The target is an endonuclease VII domain-containing protein from Micrococcaceae, possibly a single domain of it.

Target sequence: MDPLLAVRIRQRYGITAVEYAAMLLDQHNLCAVCEKLRPLHVDHCHITGKVRGLVCRPCNTGMGMFNDDADRLLAAAEYITYHKDMMD

Starting nanobody, numbered sequentially along the chain: QVQLVETGGGSVQAGDSLTLSCAASERIGGLKSMGWYRQVPGKEREPVAALSLRLGTLNYADSVEGRFTISRDNAKNTMYLRMSSLKPEDTAVYYCAALERLGGGRTLNYWGQGTQVTVSS

The predicted pose of the binder on its target:
């Protein structure tokens, strides 16, 4: 790991280089949301400040645009699924 | 306890193909993903390819994209890495890994013991 990145992560999120490496392996280096192999960012709950996992920029930005509102994200997923499954 | 066993490693010439297998000793319930890593002595272990079981997506490191193919045979609890157009730079110990979802947001990562792949000029 880049030593400057390790210092930044520790200062900003309070996790060590070892903890970060463990998180990566526990996700197979895949984004925790979309499960694609991409550059990952530390994600945290904006309300509690706790680290949730490692996510790619598109997933992080997408969740942020929904204000981390799980109900809205579920509704959006259902809306998309309904229209995708419309036949006739 | 689930055991992962890699097979299919060996020595080949540049340009050759080789297929690695990763067999699980028993079916892993709640399997989230499977993948391949590799390690060259003196360097950190790096991801090579991964299969998301939840989303069905296939992922490859840039260095192997277009040359390597990951696949899985559910009936045999076996994952494969087909490596074609091999280069000396692909020489490494290859490890398979499986990630199990345990509930409550917890996971368990299983690793194989590794298999050597050597590619000569």
């Amino acid at each position: 790991m880049d030593p400057l990145l390790a210092v930044r992560i520790r200062q900003r999120y309070g996790i060590t280089a070892v903890e970060y490496a463990a998180m990566l392996l526990d996700q197979h280096n895949l984004c925790a949301v979309c499960e694609k192999l991409r550059p990952l960012h530390v994600d945290h709950c904006h309300i509690t400040g706790k680290v949730r996992g490692l996510v790619c920029r598109p997933c992080n930005t997408g969740m942020g645009m929904f204000n981390d509102d799980a109900d809205r994200l579920l509704a959006a997923a259902e809306y998309i699924t309904y229209h995708k499954d419309m036949m006739d | 306890q689930v055991q992962l066993v890699e097979t299919g490693g060996g020595s080949v010439q540049a340009g050759d193909s080789l297929t690695l297998s990763c067999a699980a000793s028993e079916r892993i319930g709640g399997l989230k993903s499977m993948g391949w890593y590799r390690q060259v002595p003196g360097k950190e272990r790096e991801p090579v390819a991964a299969l998301s079981l939840r989303l069905g997506t296939l992922n490859y490191a840039d260095s192997v994209e277009g040359r390597f193919t990951i696949s899985r045979d559910n009936a045999k609890n076996t994952m494969y890495l087909r490596m074609s157009s091999l280069k000396p730079e692909d020489t490494a110990v290859y490890y398979c890994a499986a990630l199990e979802r345990l509930g409550g947001g917890r996971t368990l990562n299983y690793w194989g013991q590794g298999t050597q792949v050597t590619v000569s000029s």

Every structure and binding outcome here comes from prediction, and none from measurement.

## Variant 1: T107→S

The nanobody's T107, in CDR3, only grazes the target's D26, and T107→S removes its methyl group. The takeaway is that predicted binding deteriorates. Serine still grazes D26, so the contacts explain little, though the methyl may supply some useful surface. The starting nanobody remains the working design.

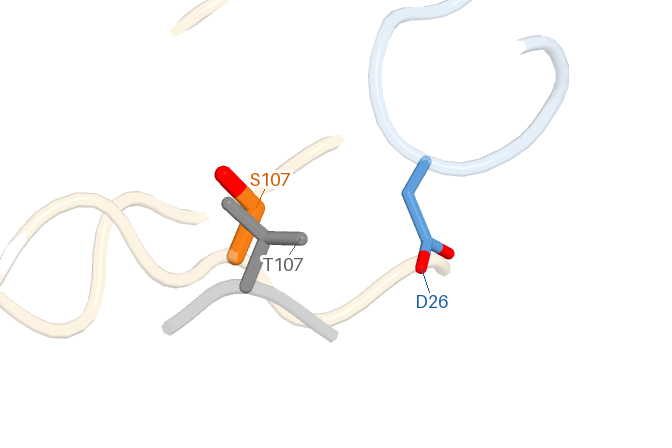
T107→S beside the target's D26, with the old side chain in gray, the new one in orange and target residues in blue. Only one of the repeated predictions is pictured each time, with dashes for its possible hydrogen bonds; only those that persist from model to model count as bonds in the text.

## Variant 2: R54→I and N109→L

In CDR2, R54 lies against the target's E35, forms a salt bridge with it and hydrogen-bonds to the backbone of V33. In CDR3, N109 hydrogen-bonds to the target's H28 and the backbone of L25. The predicted affinity of this variant, set against the working design, comes out far behind.

The model cannot place it on the target with confidence. Both mutations remove polar groups that had partners, but this pair cannot show which loss matters. Neither is kept.

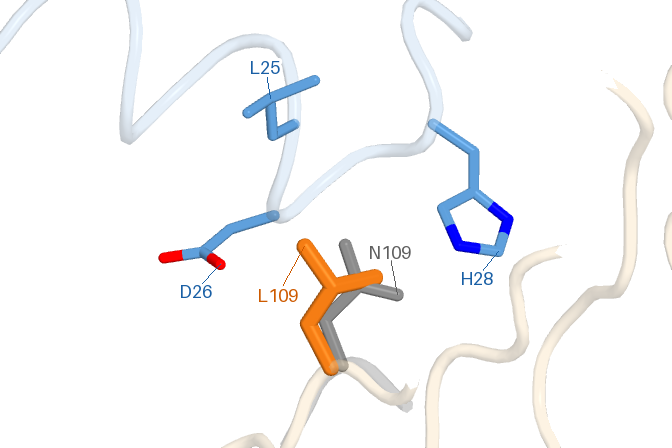
N109→L near the target's L25, D26 and H28, with the variant laid onto the earlier design's pose.

## Variant 3: G35→D

The nanobody's G35, in CDR1, makes only faint contact with the target's H28. Modelled binding with G35→D worsens sharply, and no reliable pose emerges. Glycine has no side chain, so it may leave room for the histidine ring that a charged aspartate would crowd. Glycine stays.

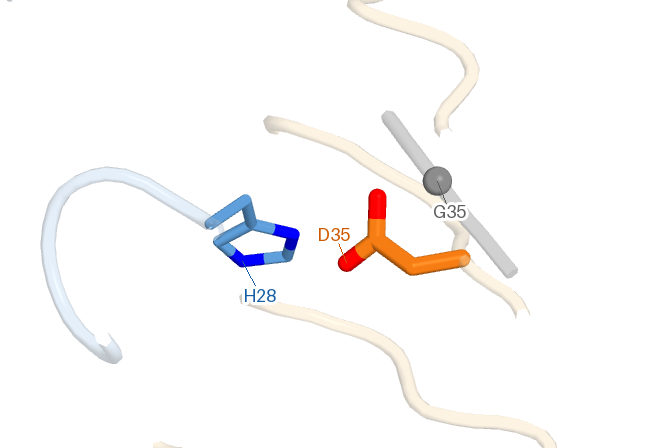
G35→D next to the target's H28.

## Variant 4: K32→R

K32, also in CDR1, just brushes the target's E35. The computed affinity conferred by K32→R trails that of the working design.

Arginine forms a salt bridge with E35, but the nanobody's framework residue Y37 stops packing against the target's L25. The new charge pair may come at the expense of fit elsewhere, so a gained contact has to be weighed against the whole interface. Lysine is retained.

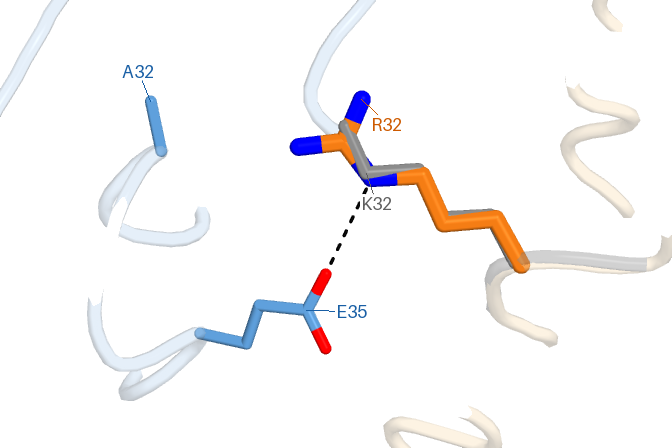
K32→R with the target's A32 and E35.

## Variant 5: N109→D

N109→D puts a carboxylate in place of the amide that bonds to the target's H28 and L25 backbone. Binding to the target after this mutation is predicted to be greatly reduced, and the complex has no dependable pose.

Aspartate has nearly the shape of asparagine, but it cannot donate a hydrogen bond to a backbone carbonyl. It would also bring negative charge close to the target's D26. Either could explain the result, and the mutation is dropped.

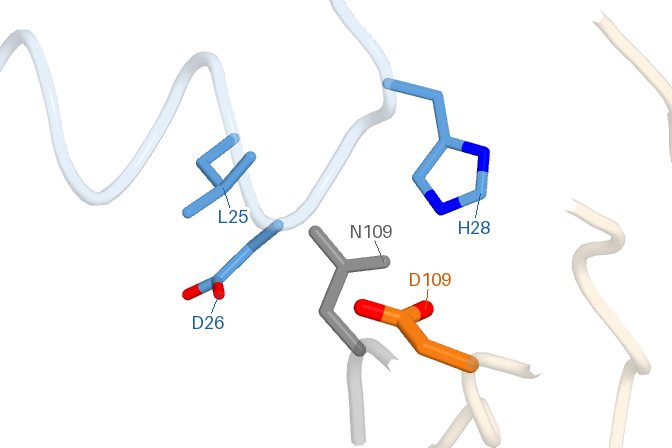
N109→D among the target's L25, D26 and H28.

## Variant 6: N109→L

Here N109→L appears alone, again replacing the partner of the target's L25 and H28. The takeaway this time is that predicted binding deteriorates severely.

Once more the pose is uncertain. Leucine is similar in size but cannot hydrogen-bond, which suggests that the site needs a polar group. This mutation alone could account for variant 2, leaving the effect of R54→I unknown. Asparagine stays.

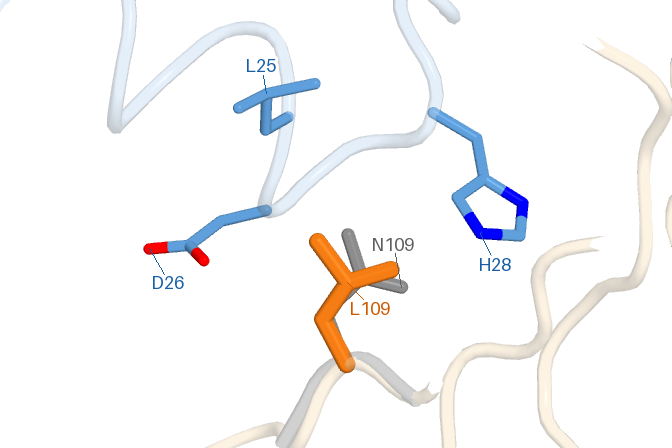
N109→L with the target's L25, D26 and H28.

## Variant 7: L99→Y

L99, in CDR3, rests against the target's D26, Q27 and H28, where a helix gives way to a loop. Set against the working design, the L99→Y variant comes out far behind in expected affinity. No convincing complex is found. A long, rigid aromatic side chain probably cannot fit where leucine sits, and the variant is set aside.

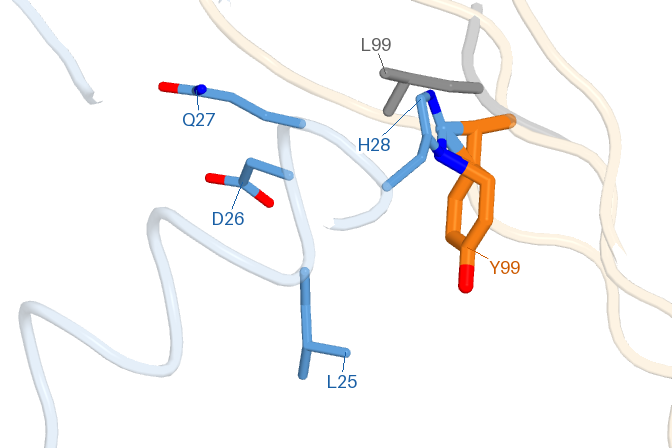
L99→Y against the target's L25, D26, Q27 and H28.

## Variant 8: T107→V and L108→R

These mutations are neighbors in CDR3, where T107 lightly touches the target's D26 and L108 has no consistent target contact. Predicted binding with the pair improves.

V107 now packs against D26, while R108 still has no steady partner. Valine replaces threonine's hydroxyl with a methyl, so better nonpolar packing would fit both this result and the decline with serine. Arginine could also contribute, perhaps through overall charge or loop shape, and the two effects cannot be separated. Both mutations enter the working design.

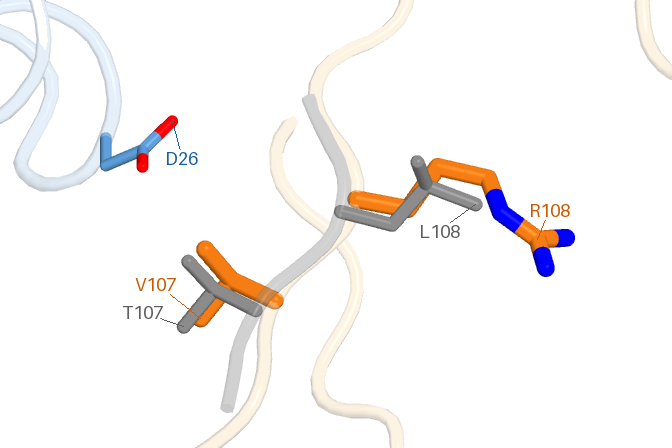
T107→V and L108→R near the target's D26.

## Variant 9: N109→Q

N109→Q keeps the amide that bonds to the target's H28 and L25 backbone, but extends it by one carbon. The modelled affinity it confers roughly equals that of the working design.

Glutamine packs against L25 and hydrogen-bonds to D26 instead, while the nanobody's Y37 loses its packing on the target's N29. Taken with the leucine and aspartate results, this suggests that a neutral amide matters more than its exact partners. With no clear gain, N109 is retained.

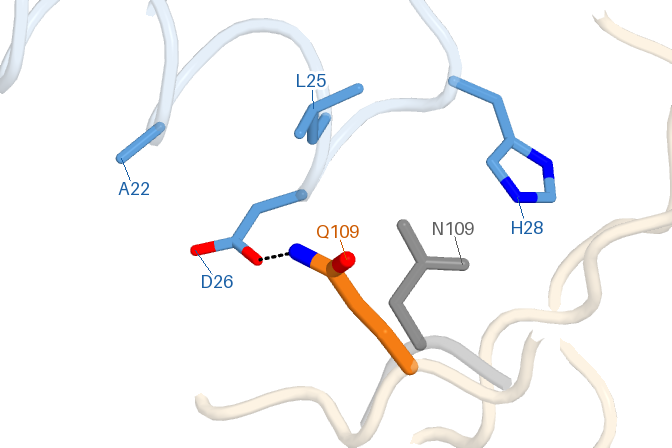
N109→Q with the target's A22, L25, D26 and H28.

## Variant 10: G35→P and A50→M

The nanobody's G35 skims the target's H28, and A50, in CDR2, packs against the target's L30. Binding after these two mutations is expected to be much reduced.

The prediction settles on no trustworthy pose. Proline could distort the strand it sits in, and methionine could overfill the space beside L30. Either or both may be responsible, and neither is carried forward.

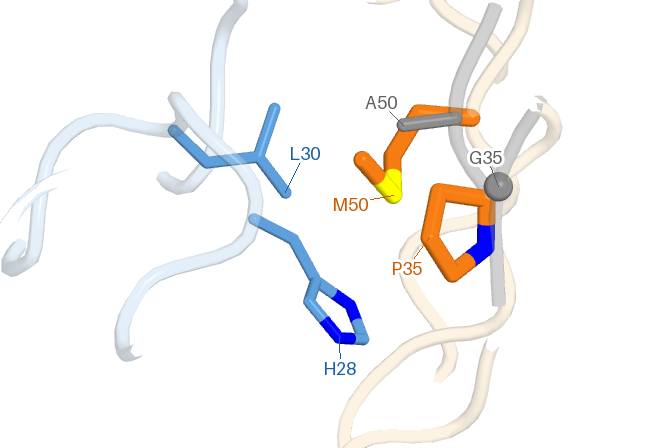
G35→P and A50→M facing the target's H28 and L30.

## Variant 11: L99→I

L99→I moves the branch point of the side chain that lies on the target's D26, Q27 and H28. For this mutation, the takeaway is weaker predicted binding.

Isoleucine packs against the same residues, but the nanobody's N109 gives up its hydrogen bonds to H28 and the L25 backbone and bonds to D26 instead. Branching nearer the backbone may shift CDR3 slightly. Like the tyrosine result, this points to a site that is particular about shape, and leucine stays.

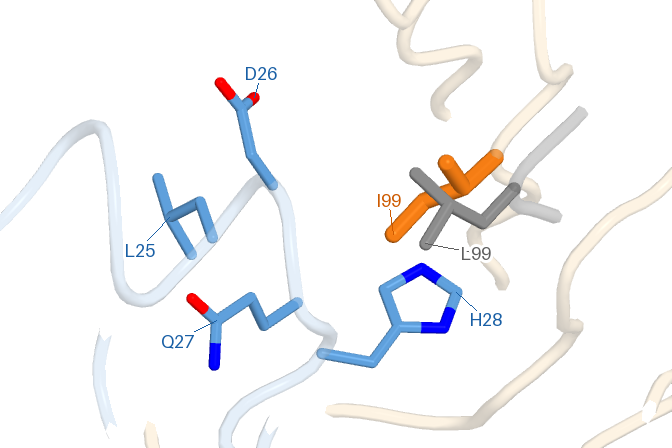
L99→I beside the target's L25, D26, Q27 and H28.

## Variant 12: A97→S

A97, at the base of CDR3, packs against the target's H28, and A97→S adds a hydroxyl to it. The variant's computed affinity, set against the working design, comes out ahead.

Serine keeps the packing and adds a hydrogen bond to H28. Meanwhile, the nanobody's N109 loses its own bond to that histidine, and Y37 no longer packs on the target's N29. A small hydroxyl close to the ring may be the better placed partner for H28. S97 joins the working design.

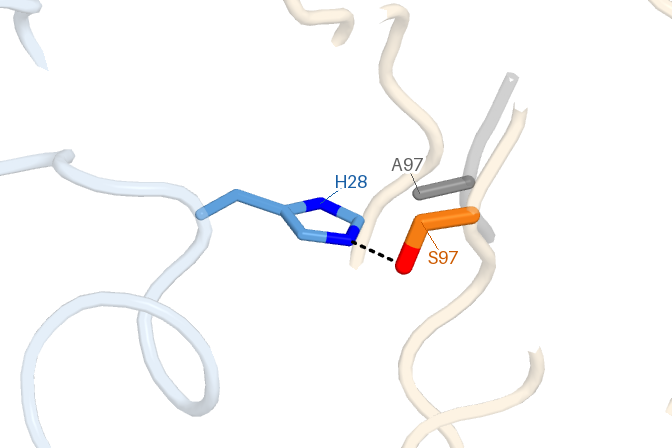
A97→S next to the target's H28.

## Variant 13: S97→T

S97 both packs against and hydrogen-bonds to the target's H28. Predicted binding with S97→T holds at about the same level. Threonine preserves both interactions, which suggests that the hydroxyl is the useful feature and the extra methyl is merely tolerated. The working design keeps serine.

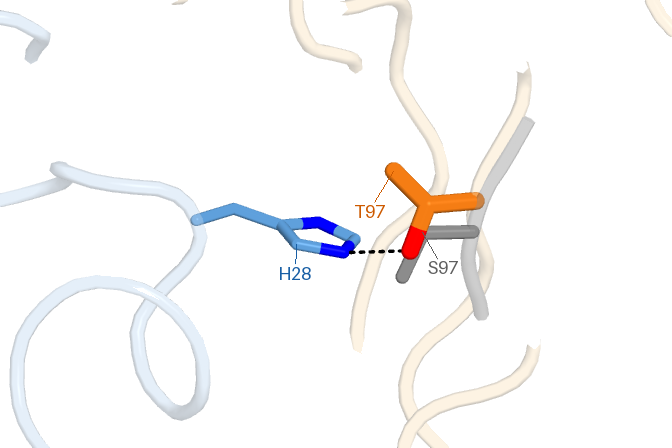
S97→T beside the target's H28.

## Variant 14: G56→D

G56, in CDR2, has no lasting contact with the target. The affinity conferred by G56→D is predicted to roughly match that of the working design. Aspartate finds no partner either, so this position probably lies far enough from the interface to accept a charge. The mutation is not adopted.

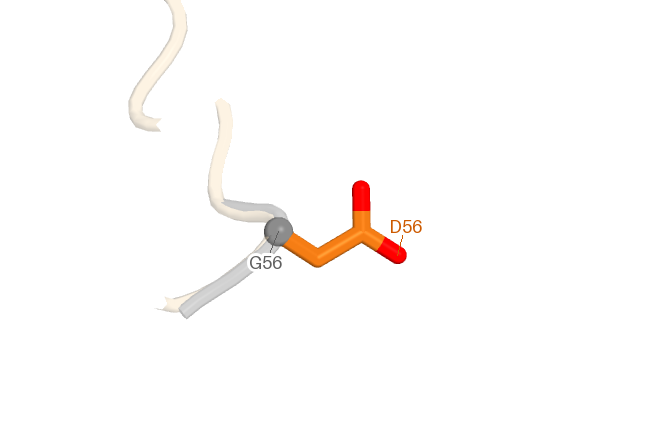
G56→D, with no target residue close enough to be drawn.

## Variant 15: S33→H and L55→R

The nanobody's S33, in CDR1, hydrogen-bonds to the target's H28, while L55, in CDR2, packs against the target's C34 and E35. Modelled binding to the target after both mutations is reduced.

H33 packs against H28, L30 and E35 but lacks serine's hydrogen bond. R55 keeps leucine's packing, forms a salt bridge with E35 and bonds to the backbone of the target's V33. Elsewhere in the nanobody, R54 loses that same backbone bond and its packing on E35, L99 slips off H28, and Y37 regains its packing on N29.

The new contacts seem largely to displace existing ones, though the decline cannot be assigned to either mutation alone. Both are discarded.

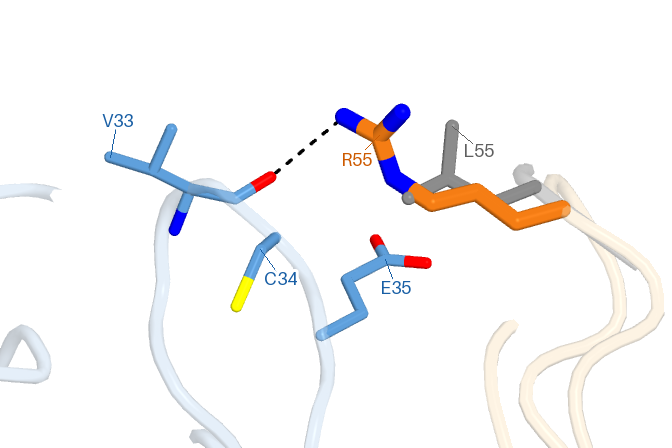
L55→R with the target's V33, C34 and E35.

## Variant 16: N59→Y and L99→I

N59, in CDR2, packs against the target's L30, K36 and L37 and hydrogen-bonds to the backbone of E35 and L37. L99 lies on the target's D26, Q27 and H28. The takeaway for this pair is that expected binding deteriorates.

I99 keeps leucine's partners, but Y59 packs only on the target's N29 and L37, without the backbone bonds. The nanobody appears to shift: K32 gains packing on E35, and S33 and A50 on H28. In its framework, Y37 loses a hydrogen bond to N29, P47 its packing on N29, and E44 its bond to the M1 backbone.

L99→I was already unfavorable alone, so tyrosine's share is unclear. Neither mutation is kept.

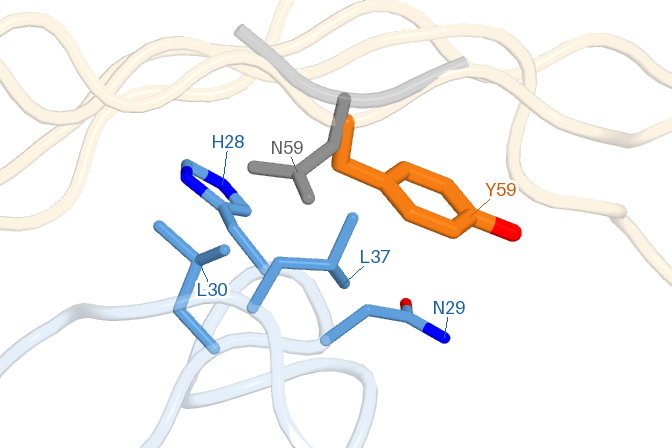
N59→Y near the target's H28, N29, L30 and L37, with the old binder laid onto the new pose.

## Variant 17: L55→F

L55→F places an aromatic ring where leucine meets the target's C34 and E35. Set against the working design, this variant comes out ahead in predicted affinity.

Phenylalanine packs against the same residues, and its broader face may cover this stretch of loop more fully. The nanobody's K32 now forms a salt bridge with E35, while R54 lets go of both E35 and the V33 backbone. R54's contacts therefore appear replaceable. F55 is carried into the working design.

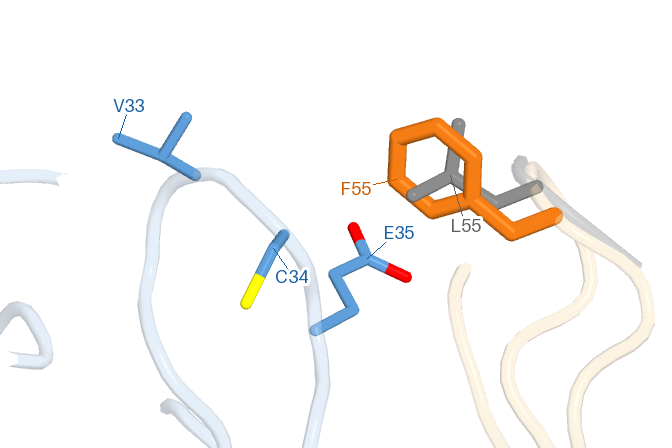
L55→F against the target's V33, C34 and E35.

## Variant 18: G35→D

G35→D is now tested in the updated working design, where the nanobody's glycine still scarcely touches the target's H28. Computed binding with this mutation worsens sharply.

This time there is a pose, with aspartate pressed against H28. The added contact may represent crowding, or a charge buried where it cannot be satisfied. A position with little contact can still matter for the space it leaves, and glycine stays.

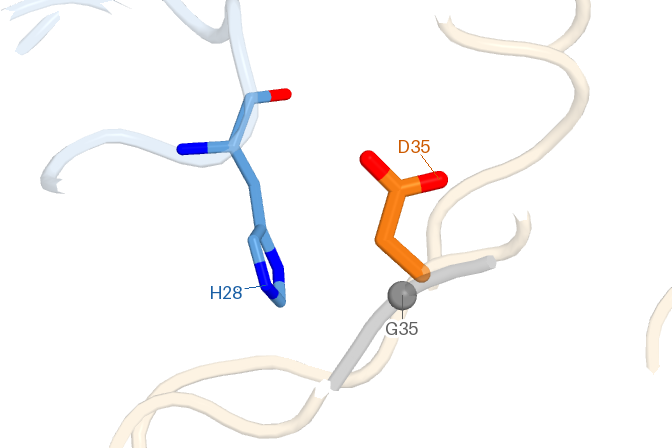
G35→D alongside the target's H28.

## Variant 19: F55→V

F55→V shrinks the side chain that covers the target's C34 and E35. The predicted affinity it confers trails that of the working design.

Valine reaches E35 but not C34. The nanobody's R54 recovers its contacts with E35 and the V33 backbone, and K32 loses its salt bridge. Valine is probably too short to span this surface, so phenylalanine is retained.

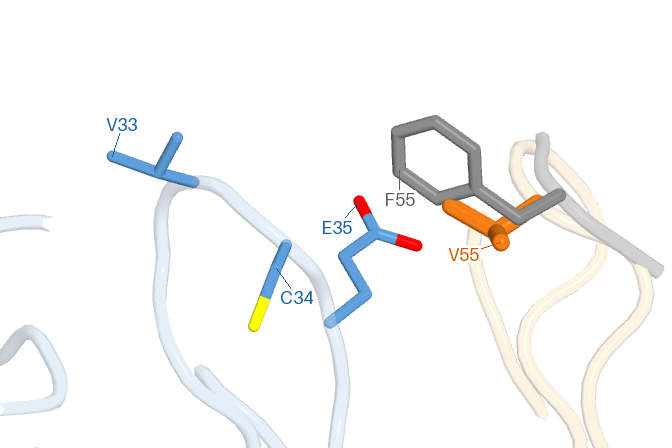
F55→V near the target's V33, C34 and E35.

## What the predictions favor

The best design overall is variant 17, which carries L55→F, A97→S, T107→V and L108→R. It is predicted to bind far better than the starting nanobody, although its modelled interface is only moderately confident.

Final sequence: QVQLVETGGGSVQAGDSLTLSCAASERIGGLKSMGWYRQVPGKEREPVAALSLRFGTLNYADSVEGRFTISRDNAKNTMYLRMSSLKPEDTAVYYCSALERLGGGRVRNYWGQGTQVTVSS

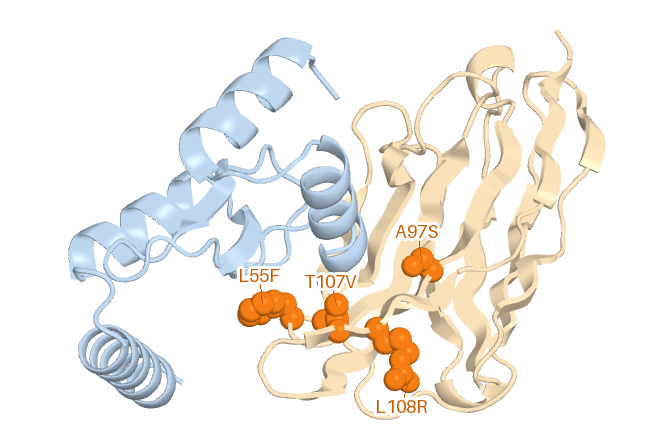
The final complex, with the target in pale blue, the binder in pale orange and the side chains that differ from the start as orange spheres.

The predictions favor a binder that covers the target's helix end at L25 to Q27 and the loop from H28 to L37. Around H28, they favor small hydroxyl side chains, namely S33 and serine or threonine at binder position 97, with G35 leaving room. Along the helix, they favor leucine at 99 and a neutral amide at 109. V107 packs on the target's D26, though its benefit was seen only together with R108.

On the target's loop, the preferred design lays the broad ring of F55 over C34 and E35, with K32 and S52 as polar partners for E35. A50 sits against L30, and N59 bonds to the loop's backbone. The nanobody's framework contributes too: Y37 meets L25, H28 and N29, W111 packs on L25, P47 packs on N29, and E44 bonds to the M1 backbone.

The predictions disfavor aspartate at binder position 35, aspartate or leucine at 109, tyrosine or isoleucine at 99, serine at 107 and valine at 55. They also give no reward to arginine at 32 despite its salt bridge, so a new contact is worth keeping only when the interface as a whole benefits.